# Shaping a minibinder against a transglutaminase-like protease

The target was a transglutaminase-like putative cysteine protease from Flavobacteriaceae. Its binding site was formed mostly by strands, which presented aromatic and aliphatic side chains alongside histidines and lysines.

Target sequence: MPTEFAITYSTQNEYESLVNGAFWQFLIIPEENDTQQLLDWEMKSNIQLDQNESVNGLGFKSIHAHTKEKFTKADFKASFRVQKKSSNPFDFIPNQNWQADLEEIQSIAFRTVNEIFLRKTRFTELPSDFTTIFPFNANKNVFENLMALNHWVFVHLFFKVGVTHVDTPLQEIIEKRHGVCQDFTHLFLAIARANHIPARYVSGYLHQGNGYFGDSQMHAWAEAYVPQAGWVGFDPTNDILVANDHIKICHGLDYSDCSPLKGVVYSSGGNKTSHSIEVRSSQQ

Starting minibinder, 64 residues: MRLLTDAERAAAEAMIAEHPDNYEINGPYGSYEVYDDEETGLYVVIDEDGDFYQADFDEIFDLM

At the outset, the binder's first strand lay against target V264 and Y266, while its second helix covered target F23, H64 and H66. Its last residue, M64, reached the target stretch from K262 to V264. All structures and binding changes described here are computational predictions, not experimental observations.

## 1. F to Q at position 57

When F to Q at position 57 was introduced into the starting design, predicted binding improved. On the binder's second helix, F57 had rested against target N52, H64, A65 and H66. Glutamine kept the packing against H66 and made hydrogen bonds to both H66 and target D50. Those bonds may have suited this fairly polar patch better than a bulky ring did, although contacts also shifted around the binder's first strand. Q57 was carried forward.

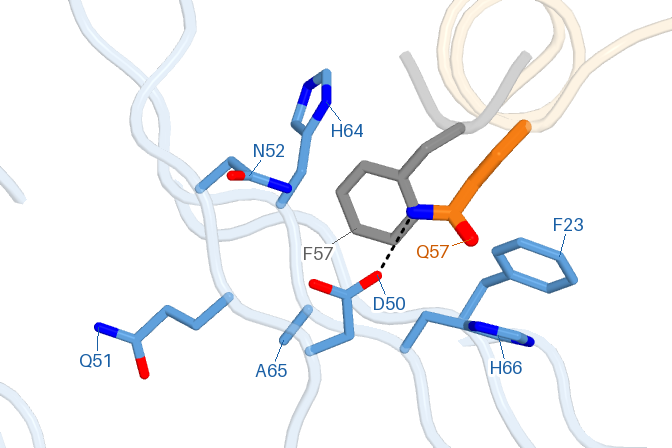
F to Q at binder position 57, with the old side chain in gray, the new one in orange, and target residues including D50, N52, H64 and H66 in blue. Only one of the repeated predictions is pictured each time, with dashes for its possible hydrogen bonds; the discussion ignores those that don't recur across predictions.

## 2. Y to W at position 23

The change of Y to W at position 23 was flagged as a predicted loss of affinity. Y23, on the binder's first strand, had touched target A22, F23, V264, V265 and Y266. Tryptophan retained all but A22, and binder D21 lost its contact with target S268. The larger ring found no new partner and may have been harder to accommodate against the target's strands. Tyrosine stayed.

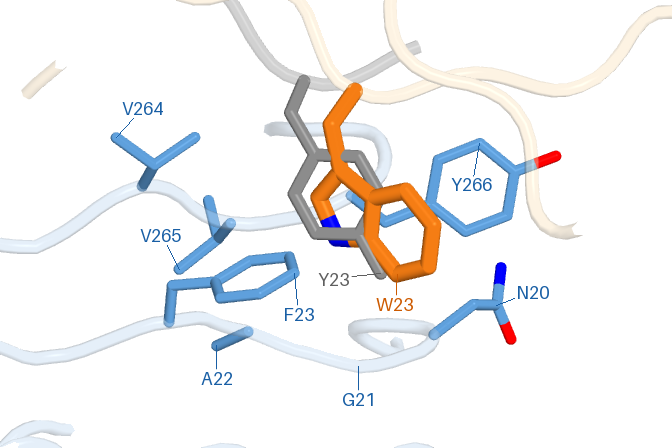
Y to W at binder position 23, beside target A22, F23 and V264 to Y266.

## 3. I to S at position 25

Applied to the best design so far, I to S at position 25 was predicted to be detrimental to binding. Both side chains reached target V264 from the first strand, but serine offers a valine much less nonpolar surface, which probably accounted for the decline. Nearby, binder D21 swapped target Y266 and S268 for N20. Isoleucine was retained.

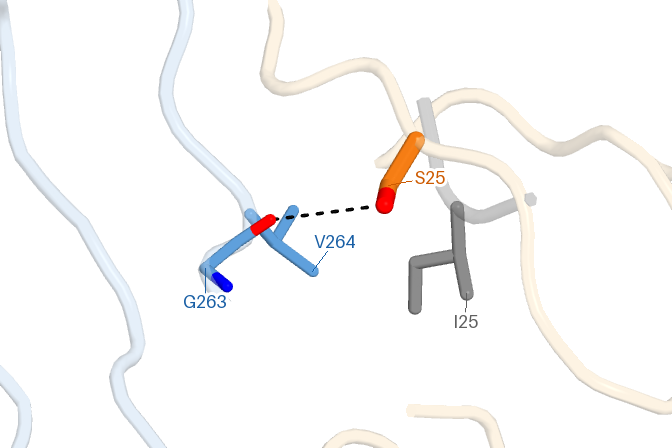
I to S at binder position 25, with target G263 and V264.

## 4. M to Y at position 64

The model indicated that M to Y at position 64 greatly weakened the interface. The binder's terminal methionine had nestled among target F23, W24, K262 and V264, with a backbone hydrogen bond to K262. The variant could not be placed reliably on the target, so its contacts were unknown. A rigid ring plausibly could not fit where the flexible chain had, and the change was dropped.

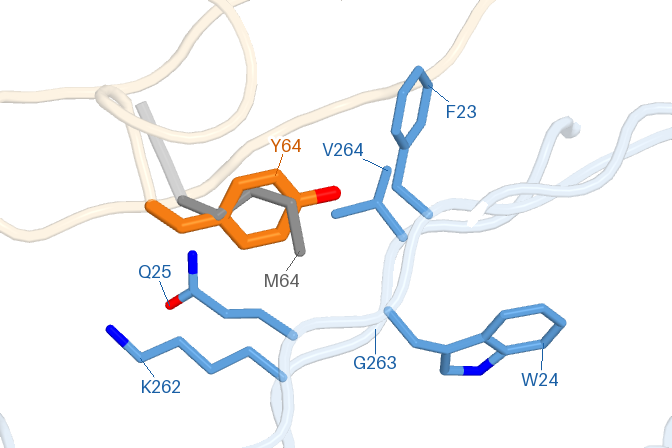
M to Y at binder position 64, with the variant overlaid on the earlier design's pose near target F23, W24, K262 and V264.

## 5. M to S at position 64

M to S at position 64 seemed to diminish predicted affinity sharply. Again, no dependable binding arrangement emerged. Serine was presumably too short and polar to fill the space between target F23, W24 and V264. With a larger and a smaller replacement both faring badly, the position appeared to favor methionine's combination of length, flexibility and hydrophobicity. M64 remained.

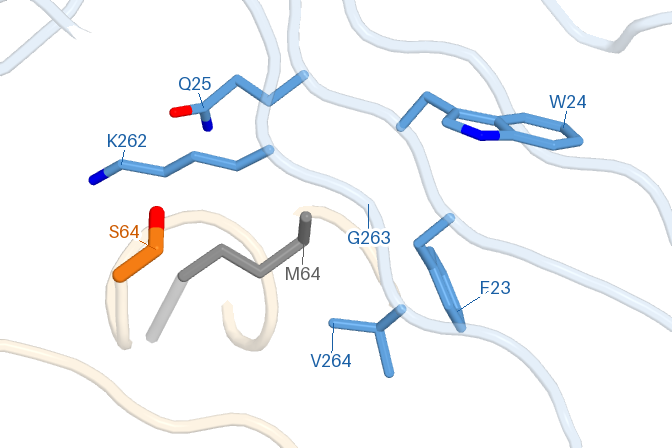
M to S at binder position 64, with the variant superimposed on the earlier design's pose beside target F23, W24, K262 and V264.

## 6. Y to R at position 23

Setting Y to R at position 23 against the best design so far, the predicted advantage went to the existing design. Arginine preserved most of tyrosine's packing and added hydrogen bonds to the backbone of target N20 and G21. However, the contact with target A22 disappeared, as did a backbone hydrogen bond between binder F61 and target Q25. The new bonds may not have repaid those losses and the cost of partly burying a charge. Arginine was not kept.

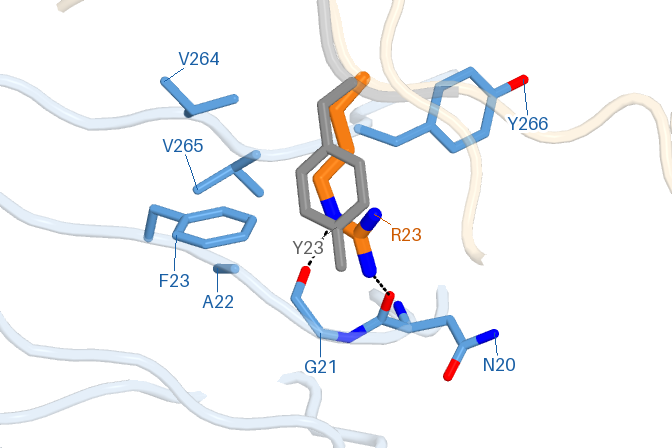
Y to R at binder position 23, near target N20, G21, F23 and Y266.

## 7. Y to A at position 23

With Y to A introduced at position 23, modelled binding improved. Alanine touched only target V265 and Y266, giving up A22, F23 and V264, and binder Q57 lost its hydrogen bond to target D50. The contacts alone did not explain the gain. One reading, consistent with the tryptophan and arginine results, was that a small side chain let the strand settle with less strain. A23 joined Q57 in the best design so far.

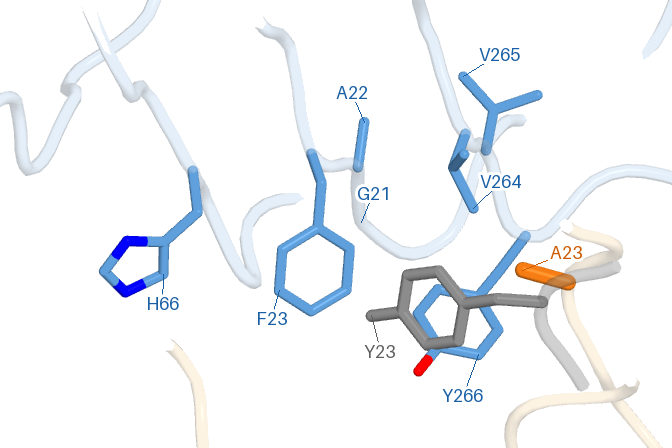
Y to A at binder position 23, with target A22, F23 and V264 to Y266.

## 8. Q to V at position 57

Q to V at position 57 registered as a gain in computed affinity. Valine gave up glutamine's hydrogen bond to target H66 but still leaned on that residue, and it also reached target F23. Elsewhere, binder D36 and Y43 came against target K68, and binder F61 against H66. Since both replacements had improved on phenylalanine, reduced bulk may have mattered more here than hydrogen bonding, with valine adding a compact nonpolar surface between the two target rings. V57 was adopted.

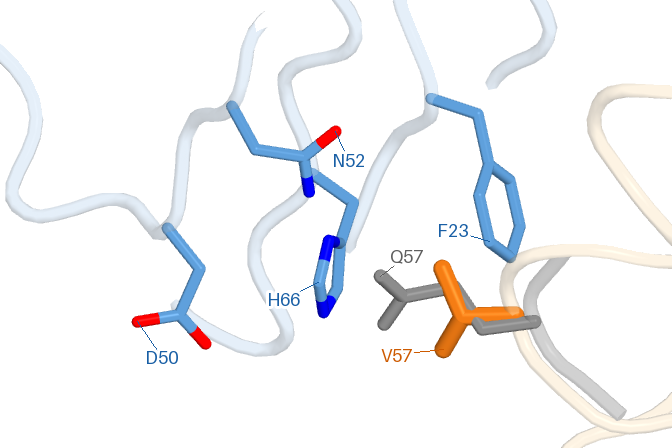
Q to V at binder position 57, alongside target F23, D50, N52 and H66.

## 9. E to I at position 24, I to V at position 25, D to Y at position 36

Applied together, E to I at position 24, I to V at position 25 and D to Y at position 36 were predicted to be highly detrimental to binding. On the binder's second strand, D36 had formed a salt bridge with target K68, whereas tyrosine only grazed target Y266. On the first strand, I24 made no lasting contact and V25 still met target V264. Losing the charge pair was a likely contributor, but the three effects could not be separated. None of the changes was kept.

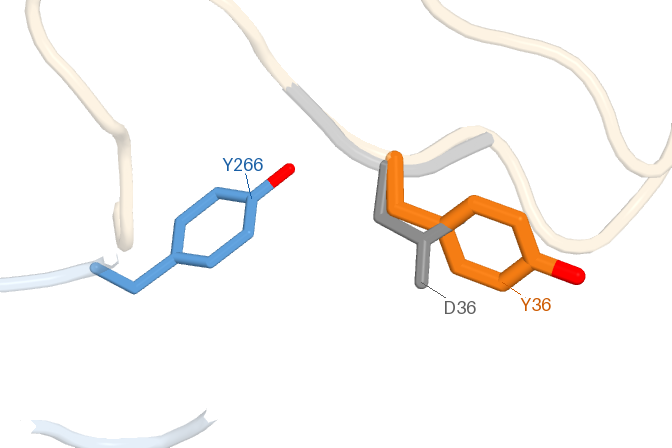
D to Y at binder position 36 near target Y266, with the old binder overlaid on the new pose.

## 10. A to F at position 23, Y to M at position 35, D to K at position 36

According to the model, A to F at position 23, Y to M at position 35 and D to K at position 36 weakened the interface severely. Binder K36 put a positive charge next to target K68, where the salt bridge had been. Phenylalanine restored bulk at position 23, reaching target F23 and V264, while M35 lost tyrosine's glancing contact with target Y266. Repulsion and crowding could both have contributed, and the set was discarded.

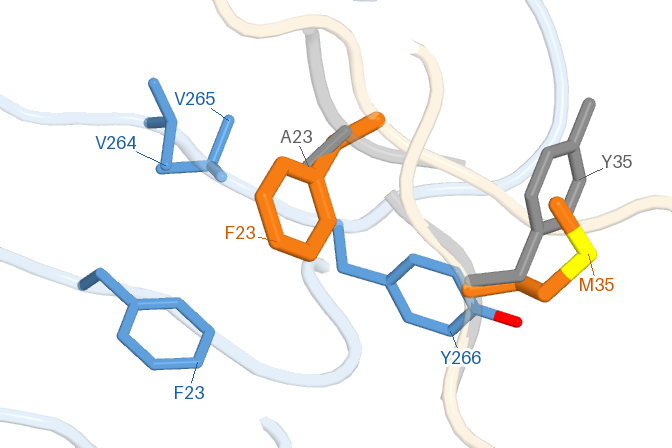
A to F at binder position 23 and Y to M at position 35, with target F23 and V264 to Y266.

## 11. I to L at position 60

I to L at position 60 appeared to reduce computed affinity substantially. Either isomer sat against target F23 from the second helix, but with leucine present, binder M64 lost its own contact with that ring. This was a small visible difference for so large a decline. Isoleucine's branching may have helped neighboring side chains fit around target F23. I60 stayed.

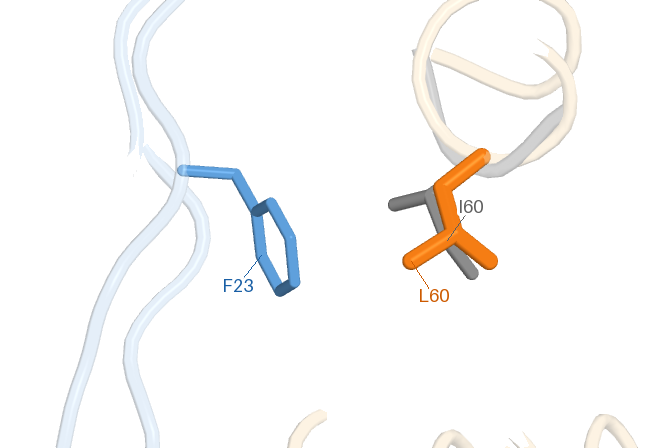
I to L at binder position 60, next to target F23.

## 12. A to M at position 23, V to M at position 34, G to Y at position 41

Against a variant with A to M at position 23, V to M at position 34 and G to Y at position 41, the best design so far held a wide advantage in predicted binding. Binder A23 had contacted target V265 and Y266, while V34 and G41, on the second and third strands, had only brushed target Y266 and K68, respectively. The variant's placement was too uncertain to interpret. All three changes added bulk, which might have crowded the interface or disturbed the binder's sheet. None went forward.

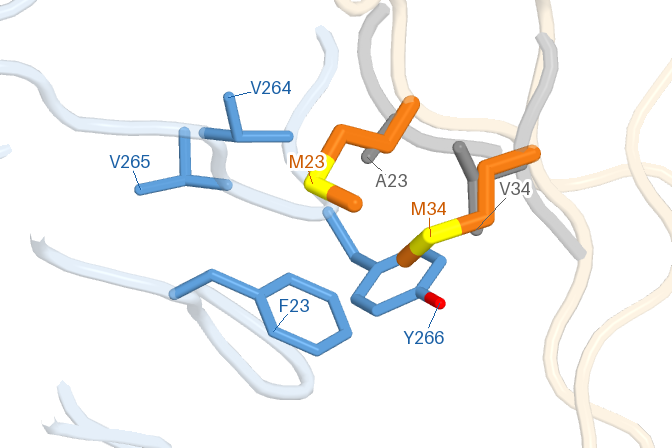
A to M at binder position 23 and V to M at position 34, with the variant laid over the earlier design's pose near target F23 and V264 to Y266.

## 13. L to F at position 4, A to Y at position 23, V to Q at position 57

When L to F at position 4, A to Y at position 23 and V to Q at position 57 were introduced, predicted binding fell steeply. Position 4, in a binder loop, had no persistent target contact with either residue. Y23 recovered its broad packing and Q57 its hydrogen bond to target D50, but binder D36 and Y43 no longer packed against target K68. Undoing two favorable steps probably explained much of the decline, though an effect of F4 could not be excluded. The variant was set aside.

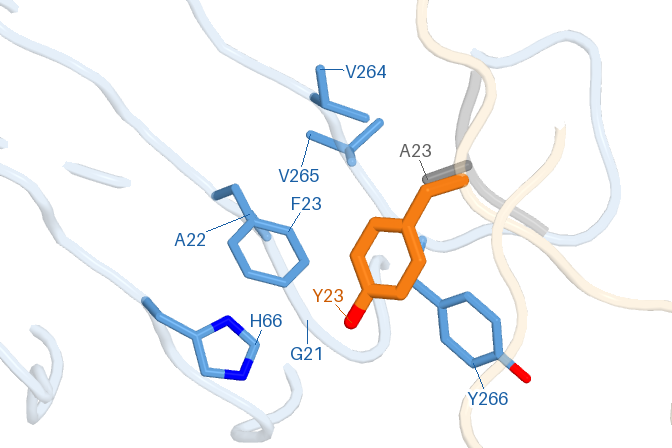
A to Y at binder position 23, among target A22, F23, H66 and V264 to Y266.

## 14. N to M at position 22, V to S at position 34, Q to E at position 54

The combination of N to M at position 22, V to S at position 34 and Q to E at position 54 was flagged as an expected affinity gain. On the first strand, N22 had merely skimmed the target, whereas M22 formed a backbone-to-backbone hydrogen bond with target S267. S34 turned a marginal contact with target Y266 into packing and a hydrogen bond, a natural role for a small hydroxyl side chain. E54, on the fourth strand, engaged the target no more than glutamine had. Binder D21 also gained a hydrogen bond to the backbone of target S268. Better bonding along this edge may have driven the gain, though no single change could be credited. All three were kept.

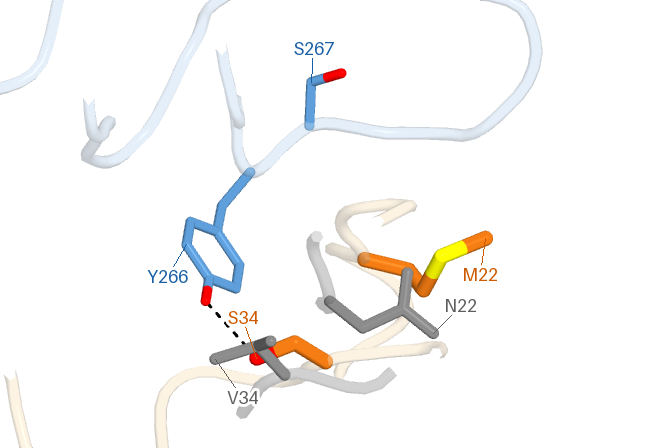
N to M at binder position 22 and V to S at position 34, with target Y266 and S267.

## The final design and what the target favored

The design from step 14 was the best overall, with far better predicted binding than the start. It differed from the starting binder by M22, A23, S34, E54 and V57.

Final sequence: MRLLTDAERAAAEAMIAEHPDMAEINGPYGSYESYDDEETGLYVVIDEDGDFYEADVDEIFDLM

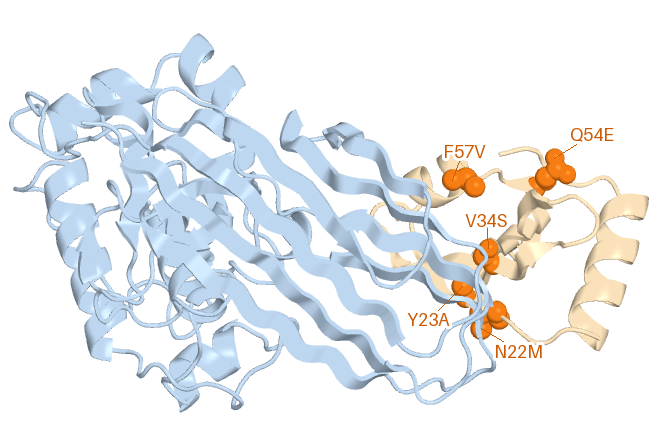
The whole final complex, with the target in pale blue, the binder in pale orange and the side chains that differ from the start as orange spheres.

The predictions favored a closely fitted nonpolar cluster around target F23: compact valine at binder position 57, isoleucine at 60 and flexible methionine at 64. Binder Y43 and F61 completed the cluster but were never varied. Along target V264 to S268, they favored a small residue at binder position 23 and a hydrophobic one at 25. Hydrogen bonds from binder S34 and the backbone at 22, and an acidic residue at 36 facing target K68, were also part of the preferred arrangement, although that evidence came from combined changes.

The predictions argued against bulky side chains at binder position 23, serine at 25, phenylalanine at 57, leucine at 60, tyrosine or serine at 64, and probably loss of the negative charge at 36.